Interviewer: A lone tryptophan sits among methionines at this site on a copper-binding protein from Betaproteobacteria.

The target reads: MKRLAVLSAVLMLSMSPFAPAAAQSGGMKDTDKGMDVKMDKGTKKSQATSHHATGTVKSVDPKKGTVTVDHQAVASMNWPAMSMTFKAKDKKMLEQLKPGAKVEFDFVQRGNDYVITKLN

The starting minibinder reads: EDYDASKLTIKDLLKIAEKILKIVEKGNIENNKEFKRYVKILAKFAKEGKLDKLESAYNLFYPLEHLVEQEGDYDKANIKKIVESIIKLLKEQQ

Predicted starting complex, target first:
Amino acid sequence: MKRLAVLSAVLMLSMSPFAPAAAQSGGMKDTDKGMDVKMDKGTKKSQATSHHATGTVKSVDPKKGTVTVDHQAVASMNWPAMSMTFKAKDKKMLEQLKPGAKVEFDFVQRGNDYVITKLN
Amino acid sequence: EDYDASKLTIKDLLKIAEKILKIVEKGNIENNKEFKRYVKILAKFAKEGKLDKLESAYNLFYPLEHLVEQEGDYDKANIKKIVESIIKLLKEQQ
């Protein structure tokens, strides 16, 4: 709490892939020495958490910077196998995505969008 | 019942999801205002986060709205899969 004013800015700048904004009730166990991970309260995991998916590229929209993927189930989100549209992180990533190609990727939820952060 | 999204219960959400499933099964989802209205109610509720027990279902509400608002493939099978998953999760919460 005493460092939380600084933490509000750090939450947005956290480089840790597992640094959700939500704090657990017991997050006070002397983790002040660089471990700012709080146990979540079950509401914020999906906003900060990277999810893994595999599938086949269905289509690409270069003007919108998006790709539609027929992906396999994504258990971390309780998603069935389905088609979803993702934003590519940048143009170079989008250029690697060809209709019909198999893809394996990580994504995050950013507001109302799902953004591919890494192609594997 | 079409309550204010801030007052919807899990039971209300389940009724809405089941109505959506019926519409999808009839096959007339394009230009169906009732279908779009029900989907938007679910999505609004997910954005407002009224019920903490629905965390796992939130991840399905946004994809459903996204698919309905796109002009691409109205893939009825894809939409049905999502709606069925929502119904299953809502039943598991209550």

How do they meet?

Designer: The binder's fourth helix covers that tryptophan, W79, with L60 and P63, while its fifth lies against the target's M82 and S83. Every structure and binding effect here is computed, with nothing measured.

Interviewer: Swaps are named for binder residues, and each round is compared with the running best. What does N78Y do?

Designer: It is predicted to be harmful. In the fifth helix, the binder's N78 rests on the target's M82 and S83 and hydrogen-bonds to the S83 backbone. Tyrosine yields no reliable binding pose, perhaps because its ring cannot fit where the small amide does.

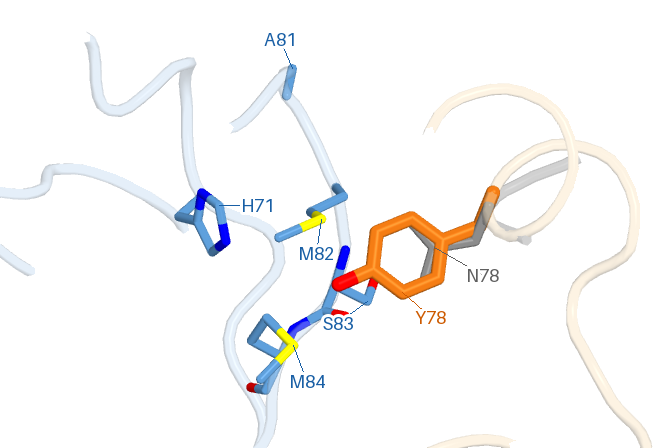
N78Y laid onto the earlier pose near target M82 and S83, with the old side chain gray, the new one orange and target residues blue. Each close-up shows one of several predicted models, with close polar atoms joined by dashes; the text follows the consensus of the predictions, so the two can differ.

Interviewer: And Q70S, in the fourth helix?

Designer: That is predicted to be harmless, with no gain either. Neither side chain keeps contact with the target, so the glutamine stays.

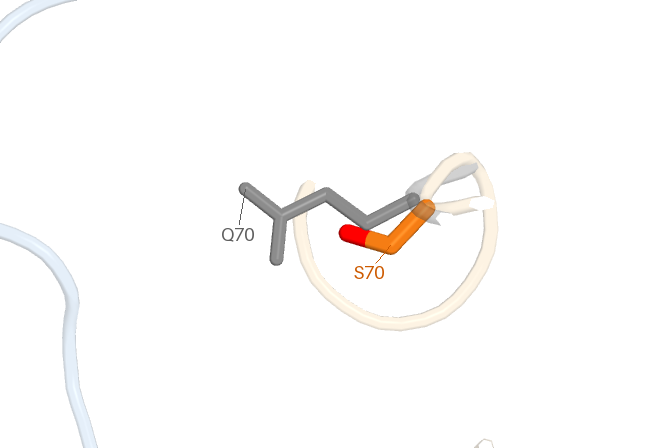
Q70S, with no target residue close enough to draw.

Interviewer: What about its neighbor, E69F?

Designer: The modelled interface improves, making this the running best. Neither residue touches the target steadily, so the effect may be indirect. The binder shifts, bringing its E71 against the target's T85 and loosening its Y62 from Q109.

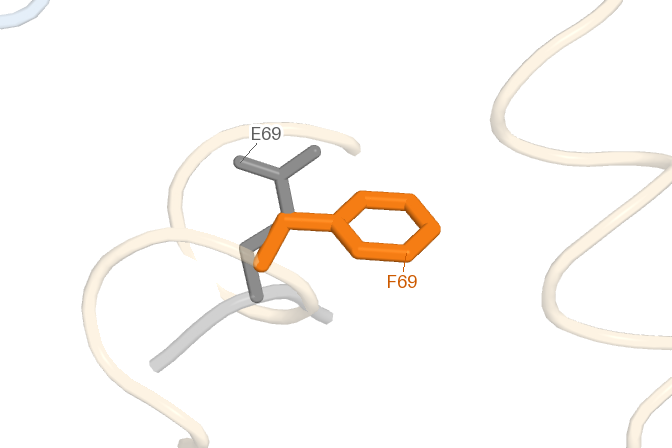
E69F, with no target residue within drawing range.

Interviewer: How does E71Q fare?

Designer: Predicted affinity holds level. Glutamine keeps the contact with the target's T85 and adds hydrogen bonds to its side chain and backbone, but the extra bonds bring no net benefit. E71 remains.

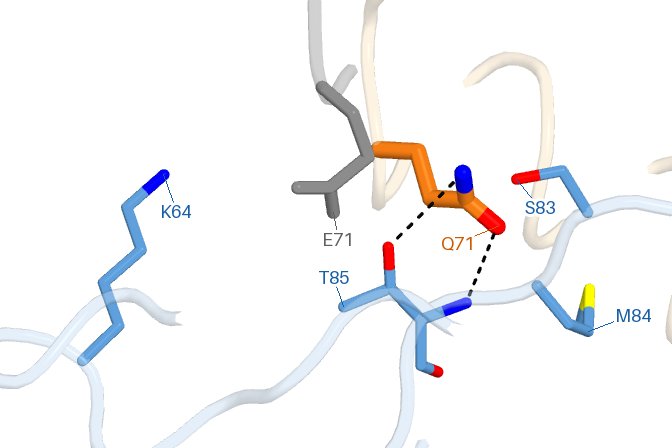
E71Q beside target S83, M84 and T85.

Interviewer: And L51I+Y62L?

Designer: The pair is expected to hurt. Binder loop position 51 loses a faint contact with the target's L4. At 62, leucine, like tyrosine, only grazes the target's Q109 and Y114, also brushing N112, and E71 leaves T85. Either swap could be responsible, and neither is kept.

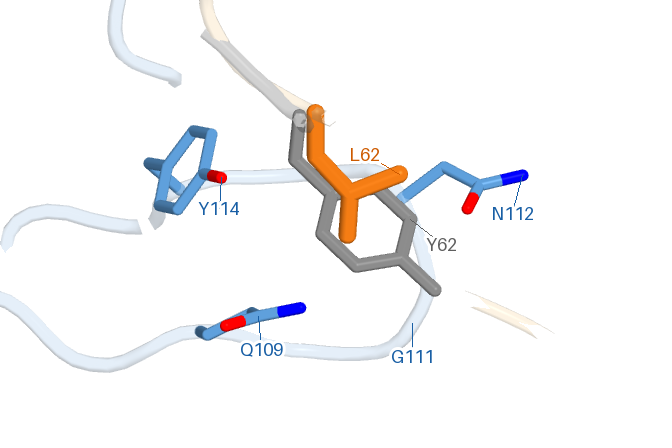
Y62L near target Q109, N112 and Y114.

Interviewer: What happens with K47R+S85N?

Designer: Predicted affinity falls, so both are dropped. Arginine in the third helix loses lysine's light touch on the target's L4, while asparagine in the fifth rests on the target's P80 just as serine does. These small differences hardly explain the decline.

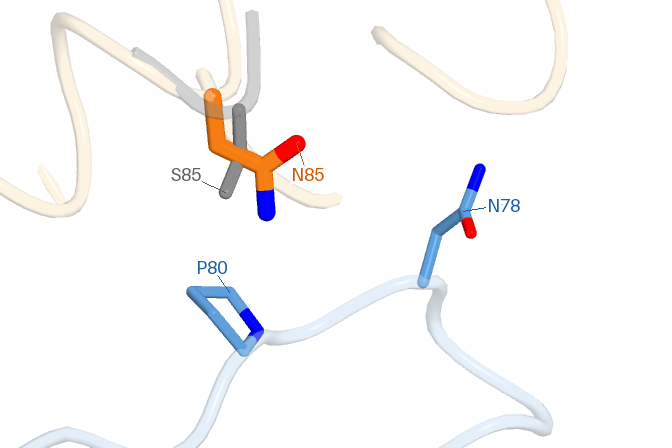
S85N beside target N78 and P80.

Interviewer: What about Y62M alone?

Designer: The modelled interface deteriorates. Methionine skims the target's Y114 but misses Q109. Both flexible methionine and branched leucine feature in setbacks here, suggesting that tyrosine's ring or hydroxyl matters despite its light contacts. Y62 stays.

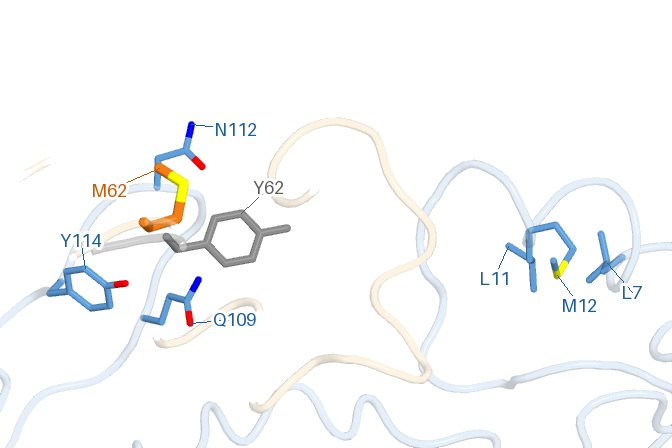
Y62M near target Q109, N112 and Y114.

Interviewer: And E65Y, also in the fourth helix?

Designer: It is predicted to be helpful, and joins E69F in the running best. Glutamate has no lasting contact, whereas tyrosine lies against the target's M35. Aromatic rings pair well with methionine, though the binder also takes a different pose, so that contact may be only part of the reason.

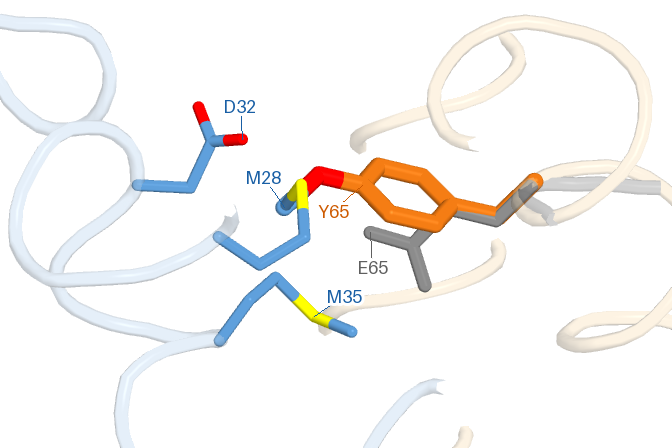
E65Y near target M28, D32 and M35.

Interviewer: What comes of N31Y+L89T?

Designer: Predicted affinity rises, and both carry forward. Binder loop position 31 stays clear of the target. In the fifth helix, threonine hydrogen-bonds to the target's N78, a polar residue that leucine only brushes. The binder's K40 also gains M35 and its I82 gains P80, while its Q70 loses contacts it had picked up with N112 and D113. The new bond is a plausible cause, but neither swap is isolated.

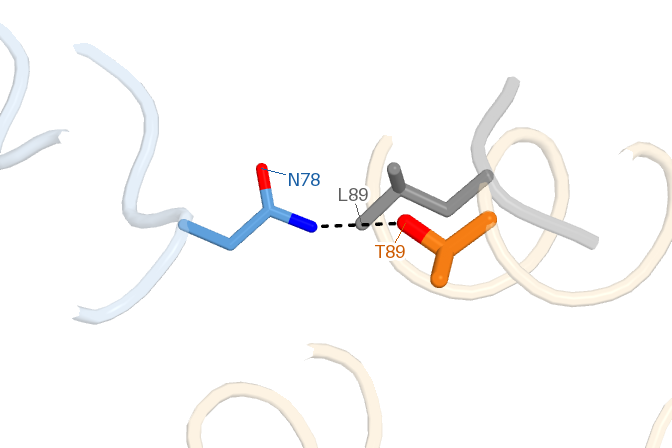
L89T beside target N78.

Interviewer: How about K36Y+K40R, in the third helix?

Designer: Together they are predicted to be harmful, and are set aside. Position 36 has no stable contact either way. At 40, lysine's packing against the target's M35 gives way to arginine's glancing contact with M28 and T31. The blame cannot be divided.

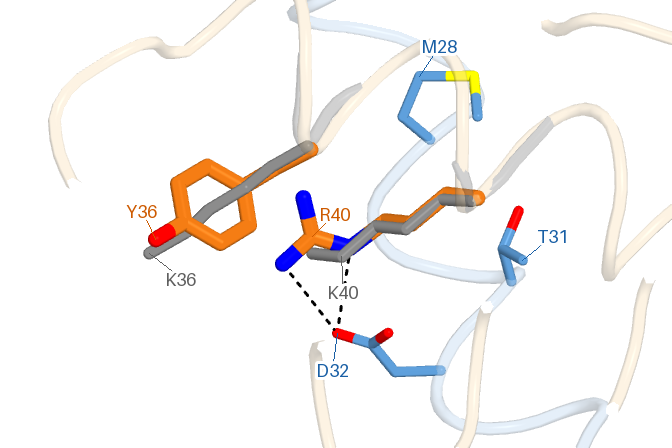
K40R, from K36Y+K40R, near target M28, T31 and D32.

Interviewer: And K81Y?

Designer: The modelled interface deteriorates sharply. The binder's K81, in the fifth helix, lies against the target's M82, and with tyrosine no dependable pose emerges. A flexible lysine can probably drape over methionine where a rigid ring cannot. K81 is retained.

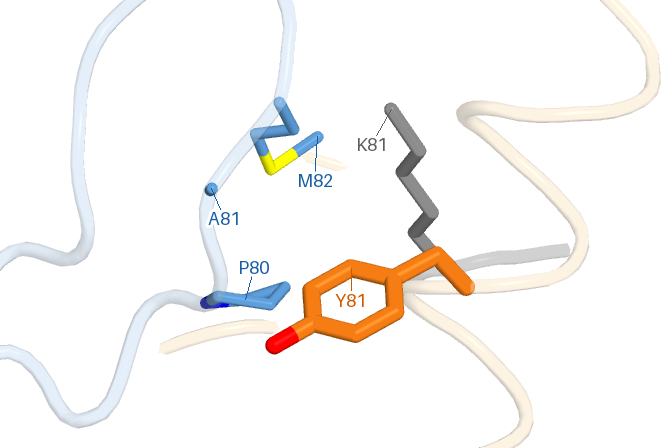
K81Y laid onto the earlier pose near target P80, A81 and M82.

Interviewer: What does N78I do?

Designer: It is expected to hurt badly. As with tyrosine, no trustworthy pose forms. Neither replacement has the amide that bonds to the target's S83 backbone, so the binder's N78 seems to supply a precise polar fit. It stays.

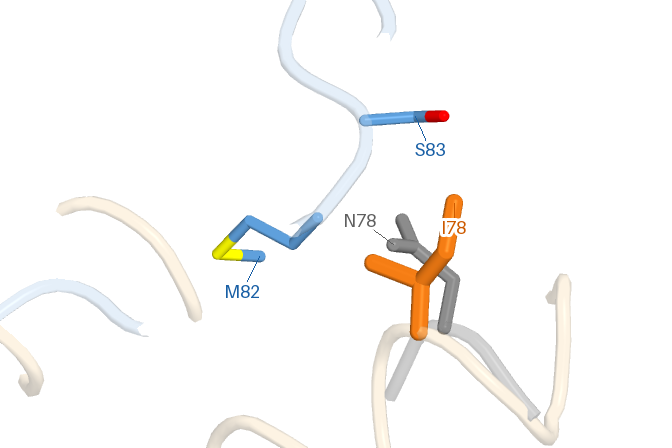
N78I laid onto the earlier pose beside target M82 and S83.

Interviewer: And K40R+P63A?

Designer: Predicted affinity rises greatly, giving a new running best. Arginine leaves the target's M35 and just reaches T31 and D32. Alanine keeps proline's contact with W79 and adds a backbone hydrogen bond to Y114. The binder's Q70 regains its bond to D113, while its N59 and Y62 lose bonds to W79 and N112. Replacing proline restores a backbone NH and may relax the fourth helix, making P63A the likelier contributor, though it is never seen alone.

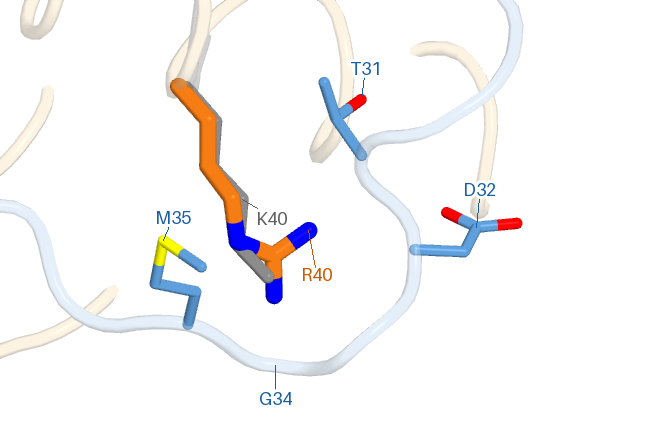
K40R near target T31, D32 and M35.

Interviewer: What about A43G+Q70D?

Designer: The pair is expected to hurt, and is not adopted. Position 43 makes no steady contact, though glycine could weaken the third helix. Aspartate at 70 loses the bond to the target's D113, whose charge may repel it, and only skims N112. The binder's Y62 also leaves M39, and its H66 trades M84 and T85 for a bond to the N112 backbone.

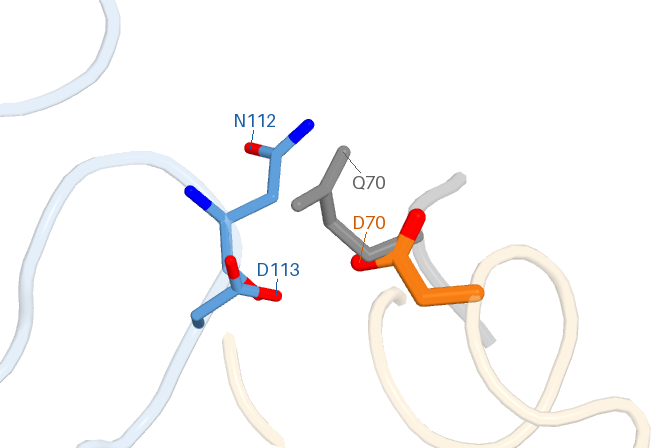
Q70D beside target N112 and D113.

Interviewer: And S6K+Y65E?

Designer: The modelled interface is about as good as before, so the running best stands. Position 6, in the first helix, stays off the target. Y65 by now merely brushes the target's M35, which may be why losing that contact costs little.

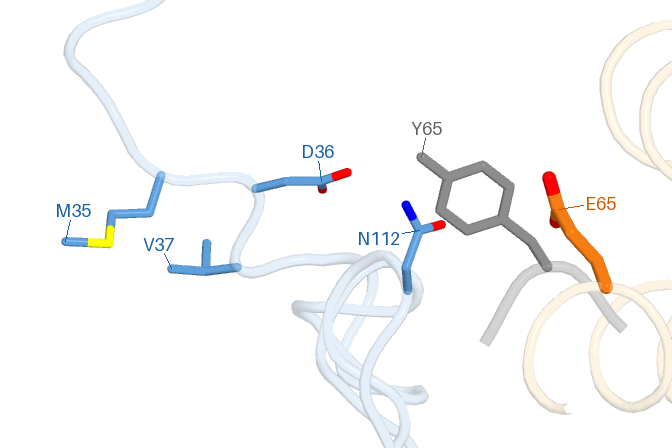
Y65E near target M35, D36 and V37.

Interviewer: How does I29V+R37E fare?

Designer: It is predicted to be harmless, but is not kept. Neither binder position, one in a loop and one in the third helix, engages the target. The binder's A63 loses its bond to Y114 as the pose shifts, so that bond alone seems dispensable.

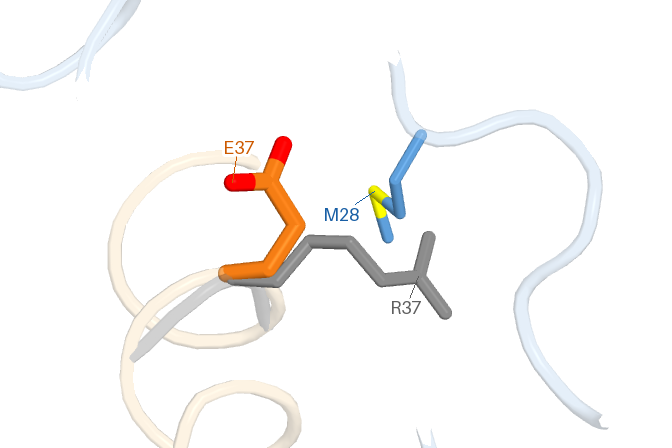
R37E with target M28.

Interviewer: And L8K+H66D?

Designer: Predicted affinity falls, and both are discarded. Binder loop position 8 has no steady contact. In the fourth helix, histidine spans the target's M84, T85 and Y114. Aspartate keeps only Y114, adding a hydrogen bond to it and a salt bridge to K41, while the binder's A63, Q70 and K81 lose contacts. Broad ring packing may outweigh a charge pair, although L8K could contribute.

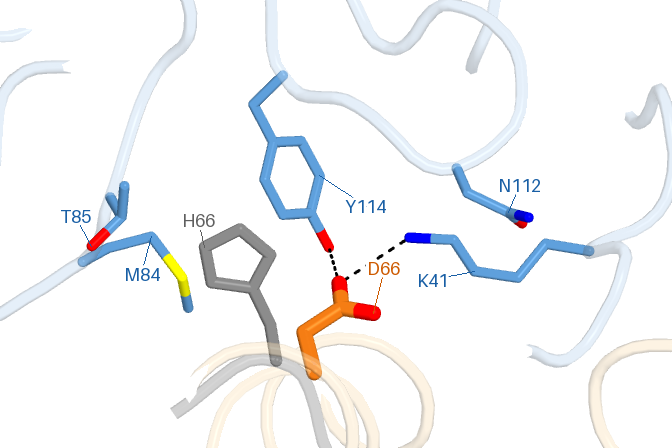
H66D among target K41, M84, T85 and Y114.

Interviewer: Which design is best overall?

Designer: The one carrying N31Y+K40R+P63A+E65Y+E69F+L89T, predicted to bind far better than the start, with a confidently modelled interface.

Its sequence is: EDYDASKLTIKDLLKIAEKILKIVEKGNIEYNKEFKRYVRILAKFAKEGKLDKLESAYNLFYALYHLVFQEGDYDKANIKKIVESIIKTLKEQQ

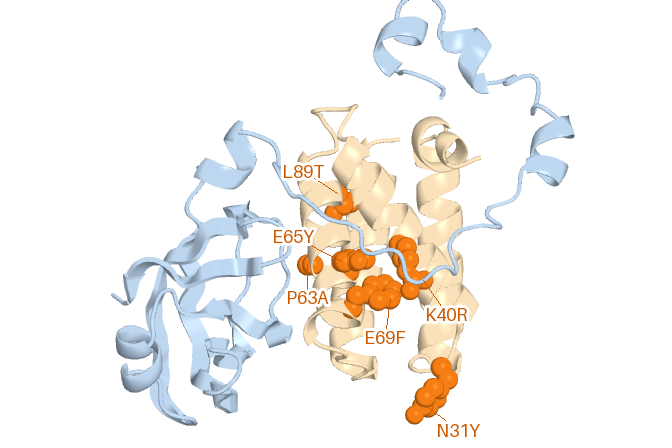
The final complex, with the target pale blue, the binder pale orange and the changed side chains as orange spheres.

Interviewer: What does this target want from a binder?

Designer: The predictions favor nonpolar cover for the target's W79, M82 and M84, supplied by the binder's L60, A63, L67 and I82, with alanine apparently preferable to proline at 63. The clearest needs are asparagine at binder position 78, bonding to the S83 backbone, and lysine rather than tyrosine at 81, against M82. Tyrosine is favored at 62 and, less certainly, histidine at 66.

Around that core, they favor polar partners: the binder's Q70 for D113, E71 or glutamine for T85, and T89 for the target's N78. Avoid bulky or nonpolar replacements at binder position 78, and be wary of aspartate at 66 or 70. An added hydrogen bond or salt bridge does not by itself mean higher predicted affinity.